Client: This site mixes exposed hydrocarbon side chains with acidic and basic ones, mostly on helices. How does a binder cover the greasy parts without stranding charges away from water? The target is an RNA polymerase sigma-70 region 4 domain-containing protein from a virus, and the binder is a 91-residue minibinder.

The target sequence is: MTTKDYLNQISYYNKIIDNKLIEITQYKELSYSISAVVNEERVMSSSDPDKTGCGYVRLEQMEESLDKLIDKYIDVKNKIIEQIEQINNEDYYTVLFLRYVRKFTFEKIANETGWCWRQVHRIHAKALQAFEDKYGSEYL

The starting binder is: GEEGEEGDEEIEEENAARRRRLKAQIRGLLAYLRELLAAAKQNGLSPRLRRAIRRIMAQIRRALDQLAELEVDEEYRELAAEFRALEAEAQ

Modelled complex:
Amino acid sequence: MTTKDYLNQISYYNKIIDNKLIEITQYKELSYSISAVVNEERVMSSSDPDKTGCGYVRLEQMEESLDKLIDKYIDVKNKIIEQIEQINNEDYYTVLFLRYVRKFTFEKIANETGWCWRQVHRIHAKALQAFEDKYGSEYL
Amino acid sequence: GEEGEEGDEEIEEENAARRRRLKAQIRGLLAYLRELLAAAKQNGLSPRLRRAIRRIMAQIRRALDQLAELEVDEEYRELAAEFRALEAEAQ
């Protein structure tokens, strides 16, 4: 895994979570998921609990999976932010945080810092090397 | 190569696509929350229905927070206001 790939994990998990939430929402928009929530109380008192409960169990499994993905995202994001902070260089911290945590373009970074485009790219390259020198053994 | 310049176009596309996905997702979750609240009025608030409502509200709040990190625009404010109204109804 390259240093850029490692730092892009925040964006990667956001995509997975977004897609999972889309799946869950589409499932919920089907009338079956509402019916499953309401009808499972009545099915618990009836002779055919398996058919009605199947939709609810699937929705619950999807919700649990989403919760686990969000927990993982939070852990990865917090770890990466801490690692960027530990580089102990304010310029490197600024470029890496704005680029990989905030997902700014280099143009927006230049505008926010007052650095020219060339300087932002130069600092970014040095910051990646400094991050790799310190943490590369964990993911290379 | 010139990874920084190519990377900017990808980031812009990803951010724009993500804003659109989050907005669509929040609209869908709000519609579902309305249905759950209507079911609660009609059938009573069972423990399962209460749990479903709380989970949906948490998902909407997370999606709104994620959208606010990307951009706060008029549609964000409208979606957030709609959510606050439904939250008040659920109390």
């Amino acid at each position: 895994m390259t240093t850029k790939d490692y730092l892009n994990q925040i964006s990667y998990y956001n995509k997975i979570i977004d897609n999972k939430l889309i799946e869950i929402t589409q499932y919920k928009e089907l009338s079956y998921s509402i019916s499953a929530v309401v009808n499972e109380e009545r099915v618990m008192s009836s002779s055919d609990p398996d058919k009605t409960g199947c939709g609810y169990v699937r929705l619950e499994q999807m919700e649990e999976s989403l919760d686990k993905l969000i927990d993982k995202y939070i852990d990865v994001k917090n770890k990466i932010i801490e690692q960027i902070e530990q580089i102990n260089n304010e310029d490197y911290y600024t470029v890496l945080f704005l680029r990989y945590v905030r997902k700014f373009t280099f143009e927006k970074i230049a505008n926010e810092t007052g650095w020219c485009w060339r300087q932002v790219h130069r600092i970014h390259a040095k910051a990646l090397q400094a991050f790799e020198d310190k943490y590369g053994s964990e993911y290379l | 190569g010139e990874e920084g310049e190519e990377g900017d176009e990808e980031i812009e596309e990803e951010n724009a696509a993500r804003r659109r996905r989050l907005k669509a997702q929040i609209r869908g979750l709000l519609a579902y929350l309305r249905e759950l609240l209507a079911a609660a009025k009609q059938n009573g608030l069972s423990p399962r229905l209460r749990r479903a409502i709380r989970r949906i509200m948490a998902q909407i709040r997370r999606a709104l927070d994620q959208l606010a990190e990307l951009e706060v625009d008029e549609e964000y404010r409208e979606l957030a206001a709609e959510f606050r109204a439904l939250e008040a109804e659920a109390q």

Consultant: We can compare each mutant with the best design so far. All the structures and binding effects here are computed predictions, with no experimental measurements behind them.

Client: The binder's R62, on its second helix, rests against target I70. If the binder carried R to F at position 62, would its predicted binding get stronger?

Consultant: Yes, it is predicted to get stronger. F62 keeps the contact with target I70 and adds I17 and Y73, while binder Q66 also settles against Y73. A broad, uncharged ring probably suits this hydrophobic patch better than arginine's charged tip, outweighing the contacts lost on the binder's first helix. F62 is carried forward.

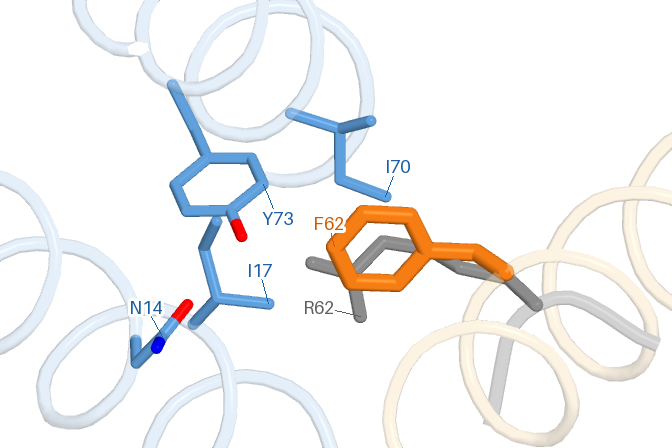
R to F at binder position 62, with the old side chain gray, the new one orange, and target N14, I17, I70 and Y73 blue. Each close-up shows one of several predicted models, with close polar atoms joined by dashes; the text counts only contacts that most of the models share.

Client: Binder I11, on the first helix, lies against target R99. Does the mutant with I to E at position 11 bind more tightly than the best design so far?

Consultant: No, its modelled binding is weaker. E11 forms a salt bridge with target R99 and touches T105, but binder D8 loses its own bridge to R99 and ends up near the target's acidic E107. The added acid seems to compete for a partner that is already taken. I11 stays.

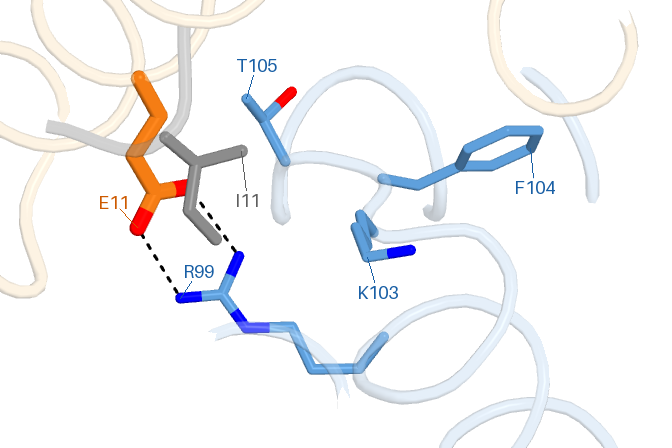
I to E at binder position 11, with target R99, K103, F104 and T105.

Client: Binder E5, in a loop, only grazes target W117 and H121. Would E to I at position 5 be expected to raise or lower binding?

Consultant: Neither; predicted binding is about the same, so E5 stays. I5 makes no lasting contact with the target. A greasy side chain presumably gains little when nothing holds it against a surface.

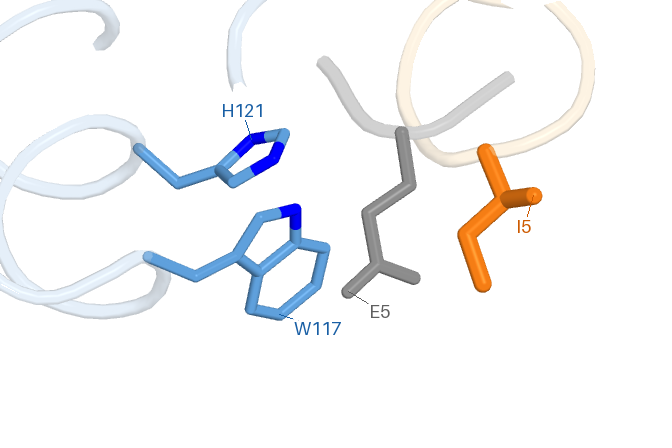
E to I at binder position 5, with target W117 and H121.

Client: Binder R21, on the first helix, forms a salt bridge with target D18. Up, down or flat: how does R to K at position 21 affect binding?

Consultant: Flat, in the prediction. K21 loses the bridge and just brushes target I22. An exposed ion pair may be worth little, because water solvates the separated charges well. R21 is retained.

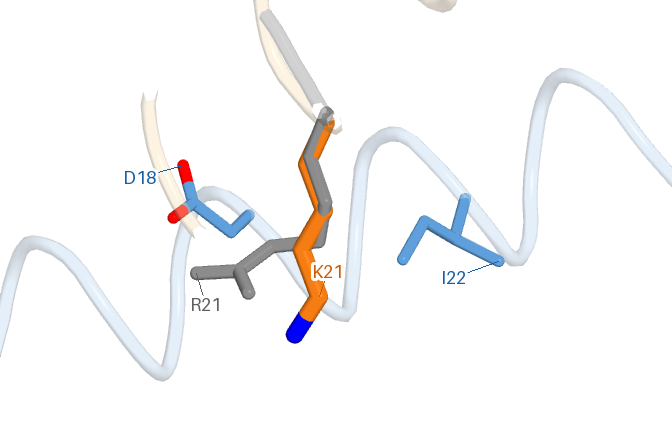
R to K at binder position 21, with target D18 and I22.

Client: Binder R48, on the second helix, touches target E40 and Y56, hydrogen bonding to the latter. Compare R to Y at position 48 with the best design so far: which binds more tightly?

Consultant: Neither; their computed binding looks equivalent. Y48 lies against target E41, M44 and Y56 without the hydrogen bond, apparently an even trade. R48 stays.

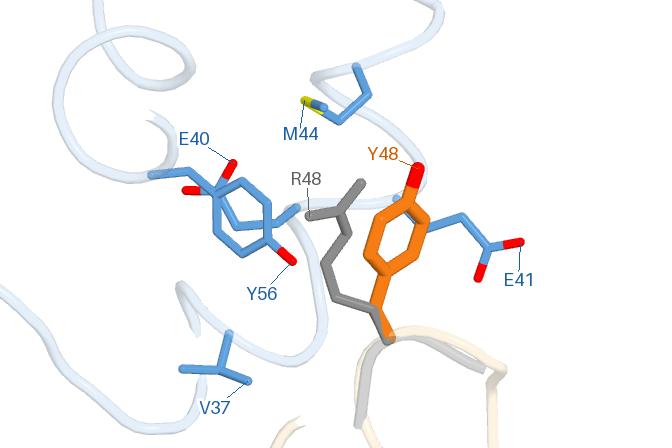
R to Y at binder position 48, with target V37, E40, E41, M44 and Y56.

Client: Back to binder E5 and its glancing contact with target W117 and H121. Before I order E to Q at position 5, does it hurt binding?

Consultant: No, it is predicted to be essentially neutral and is not kept. Q5 merely skims target W117. With acid, amide and hydrocarbon all faring alike, this loop position probably contributes little.

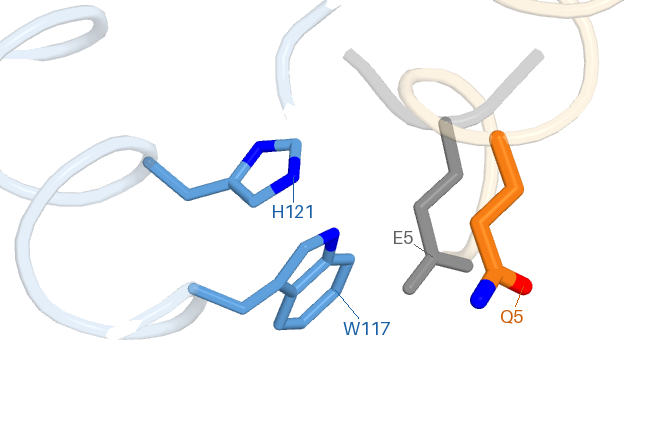
E to Q at binder position 5, with target W117 and H121.

Client: Binder F62 sits against target I17, I70 and Y73. With F to I at position 62, would binding get stronger?

Consultant: No, it is predicted to weaken greatly, so F62 stays. This mutant cannot be placed reliably on the target, leaving no contacts to interpret. One possibility is that short, branched isoleucine cannot span a gap that both phenylalanine and arginine reach across. Hydrophobicity alone does not seem sufficient.

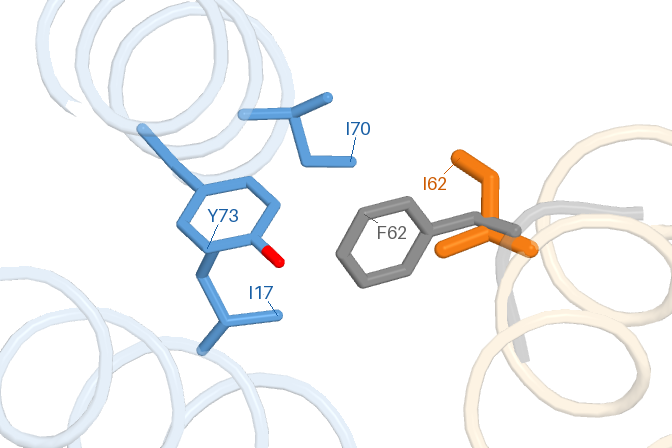
F to I at binder position 62, with target I17, I70 and Y73.

Client: Binder E35, on the first helix, leans on target I34. Does the mutant with E to M at position 35 bind more tightly?

Consultant: No, expected binding is essentially unchanged. M35 touches the same I34, and binder Q59 gains a hydrogen bond to target K28. Glutamate's carbon stem may already supply what little packing is available here, and E35 is retained.

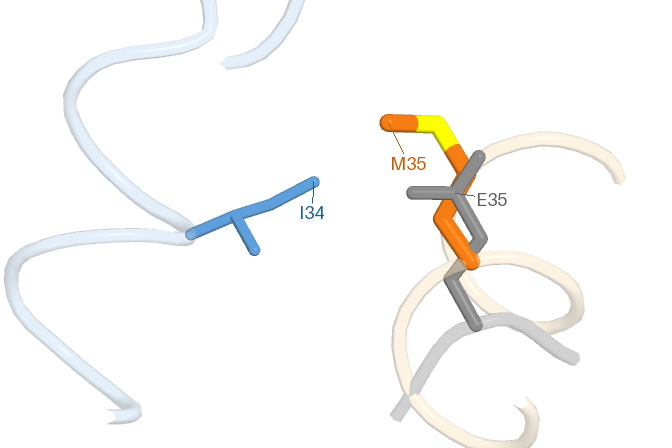
E to M at binder position 35, with target I34.

Client: At that same contact between binder E35 and target I34, would E to I at position 35 raise or lower predicted binding?

Consultant: Neither; it is expected to stay level. I35 has no persistent target contact. Since methionine keeps the contact and isoleucine loses it with the same result, it probably matters little. E35 stays.

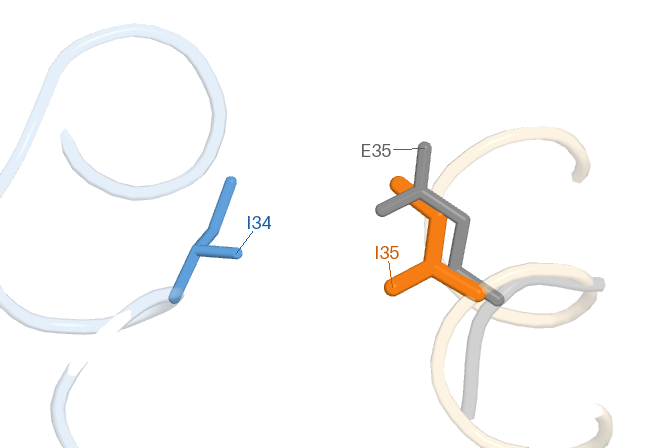
E to I at binder position 35, with target I34.

Client: Binder Q25, on the first helix, touches target L21. Up, down or flat for Q to I at position 25?

Consultant: Up, and the predicted gain is large. I25 nestles against target D18, L21 and I22. Elsewhere, binder E14 meets target K15, and binder R55 shifts a salt bridge from target E60 to E63. The likely reason for the gain is that isoleucine covers the hydrocarbon of L21 and I22 without the cost of taking an amide out of water. I25 joins F62 in the best design so far.

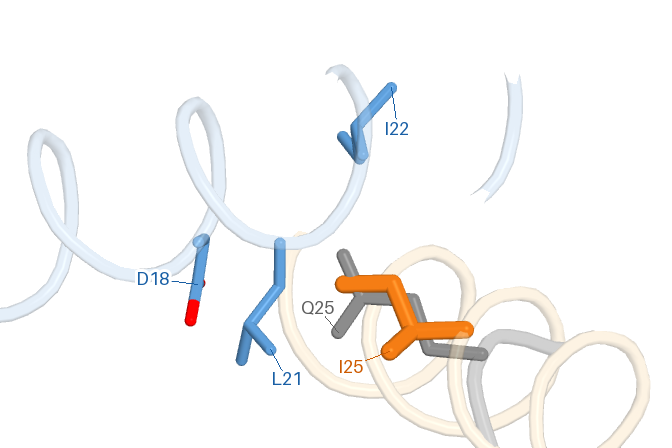
Q to I at binder position 25, with target D18, L21 and I22.

Client: Binder Q66, on the second helix, now hydrogen bonds to target Y73. Before Q to M at position 66 goes on the order sheet, does it hurt binding?

Consultant: No, the computed effect is about neutral. M66 gives up that bond and hardly reaches target N14, while binder E14 slips off target K15. The bond may be worth little more than one to water. Q66 remains.

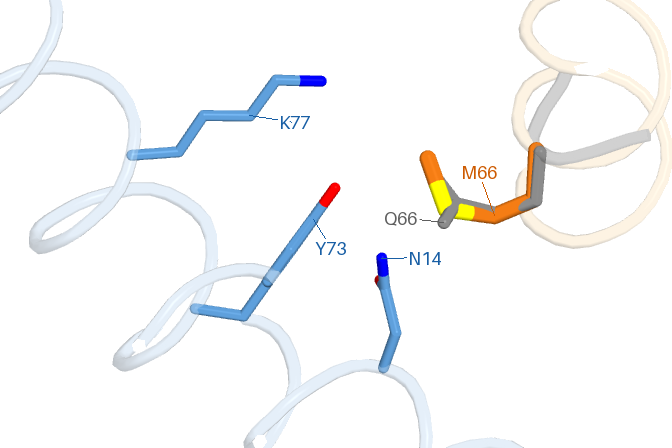
Q to M at binder position 66, with target N14, Y73 and K77.

Client: Binder R55, on the second helix, forms salt bridges with target E63 and D67. If the binder carried R to H at position 55, would binding strengthen?

Consultant: No, predicted binding stays about the same. H55 hydrogen bonds to target E63 in place of the bridges, and binder R18 comes near the like charge of target K103. A polar contact may be enough beside this acidic stretch. R55 is kept.

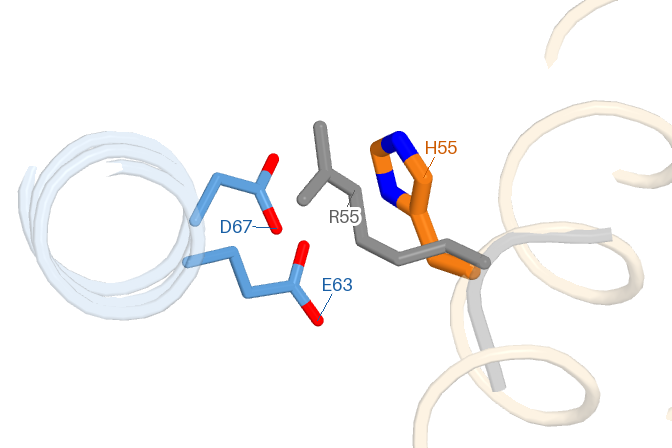
R to H at binder position 55, with target E63 and D67.

Client: Binder L29, on the first helix, rests on target T25. Does L to H at position 29 give tighter binding than the best design so far?

Consultant: No, modelled binding is essentially unchanged. H29 still lies against T25 and adds a hydrogen bond to it. That bond perhaps just repays the cost of partly dehydrating a polar ring. L29 stays.

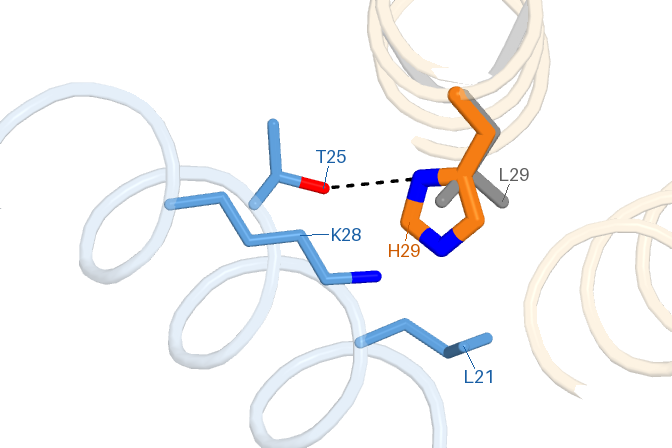
L to H at binder position 29, with target L21, T25 and K28.

Client: Binder I56, on the second helix, makes only faint contact with target K28. Would I to D at position 56 be expected to raise or lower binding?

Consultant: Raise it, according to the prediction. D56 forms a salt bridge with K28, plausibly giving a charged partner to a lysine that isoleucine scarcely engages. Binder S46 and the backbone of binder R48 also gain hydrogen bonds to target E40, and binder R51 pairs with target E60, so the benefit may be spread out. D56 is carried forward with I25 and F62.

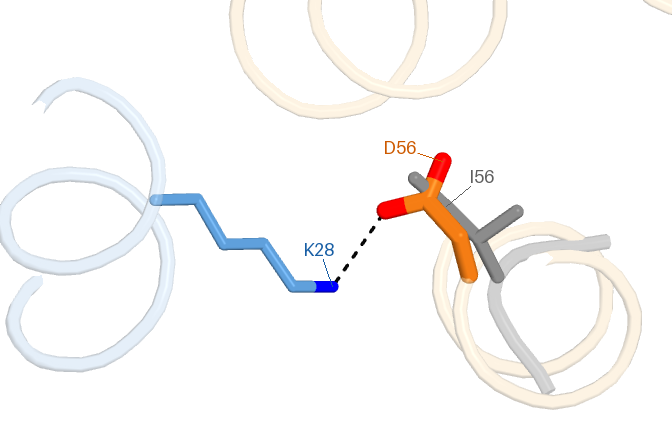
I to D at binder position 56, with target K28.

Client: Binder I25 lies against target D18, L21 and I22. Does I to H at position 25 send binding up, down or leave it flat?

Consultant: Down, as computed. H25 still touches target L21 and I22 but loses D18. Nearby, binder R18 and L29 lose their packing against target D18 and T25, respectively. Like glutamine, histidine is probably too polar for this spot, and its ring may unsettle its neighbours. I25 stays.

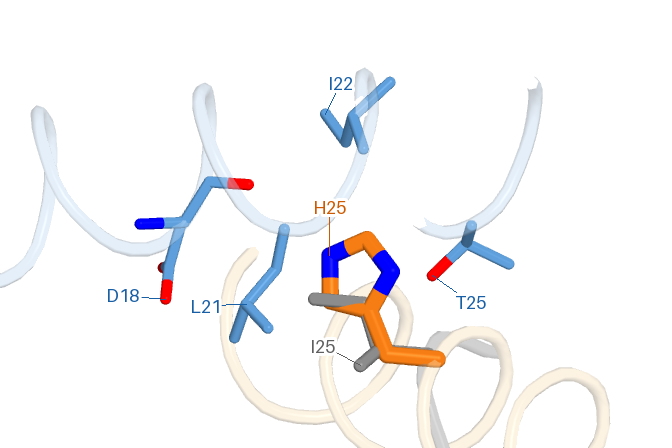
I to H at binder position 25, with target D18, L21, I22 and T25.

Client: Binder I11 now touches target R99 and T105. Which binds more tightly, the mutant with I to V at position 11 or the best design so far?

Consultant: Neither; they are predicted to be equivalent. V11 keeps target T105 but no longer reaches R99. Unlike glutamate, valine leaves binder D8 paired with R99, which may explain why it is tolerated. I11 is retained.

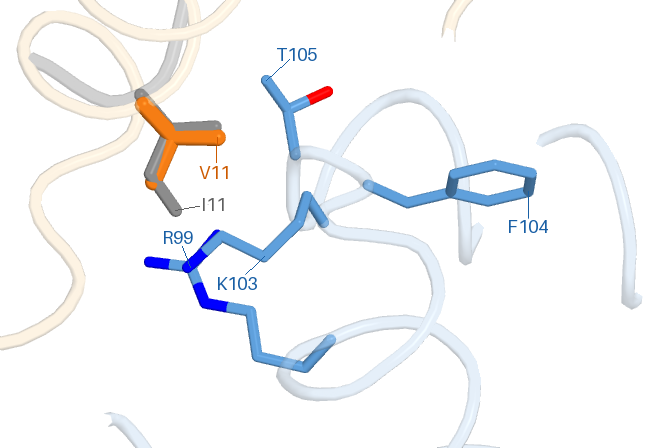
I to V at binder position 11, with target R99, K103, F104 and T105.

Client: Binder R48 now lies along target V37, E40 and Y56. It hydrogen bonds to the backbone of target A36 and, through its own backbone, to E40. Before I order R to K at position 48, does it hurt binding?

Consultant: No, it is expected to be essentially neutral. K48 keeps only target V37, and binder S46 loses its bond to target E40, while binder R55 regains a bridge to target D67. Taken with the tyrosine mutant, this suggests that arginine's particular contacts are dispensable. R48 stays.

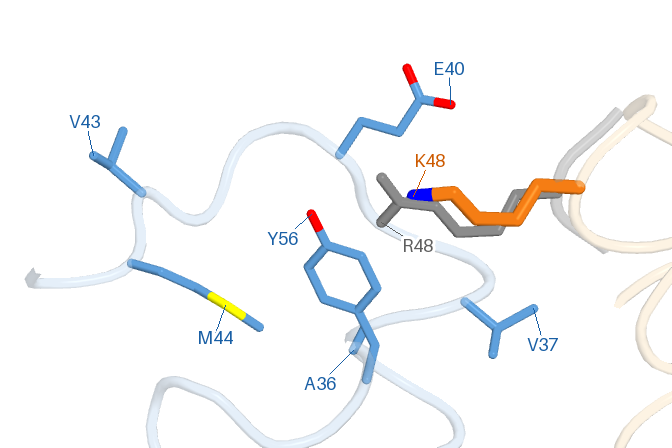
R to K at binder position 48, with target A36, V37, E40, V43, M44 and Y56.

Client: Which design comes out best overall?

Consultant: The one combining the substitutions Q to I at position 25, I to D at position 56 and R to F at position 62. It is predicted to bind far better than the start, and its interface is modelled with confidence.

Its sequence is: GEEGEEGDEEIEEENAARRRRLKAIIRGLLAYLRELLAAAKQNGLSPRLRRAIRRDMAQIRFALDQLAELEVDEEYRELAAEFRALEAEAQ

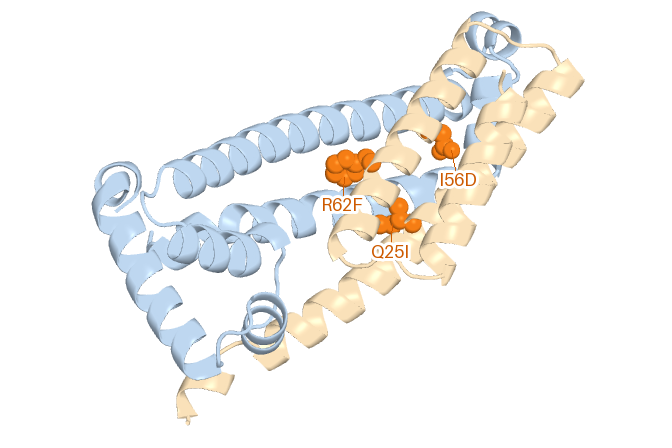
The whole final complex, with the target pale blue, the binder pale orange and the side chains that differ from the start as orange spheres.

Client: So what does this target want from a binder?

Consultant: The predictions favor well-fitted hydrophobic side chains with a matched charge nearby. At binder position 25, that means an aliphatic residue such as isoleucine against target L21 and I22. At position 62, it means an aromatic ring reaching target I17, L21, I70 and Y73. At position 56, it means an acid facing target K28.

They disfavor polar glutamine or histidine at binder position 25, isoleucine in place of the ring at 62, and an acid at 11, where a nonpolar side chain leaves target R99 to binder D8. The substitutions tried at binder positions 5, 21, 29, 35, 48, 55 and 66 hardly move predicted binding, even when hydrogen bonds or salt bridges come and go. Overall, the predictions favor covering the hydrophobic patches with the right shapes, and adding charge where it does not compete with an existing salt bridge.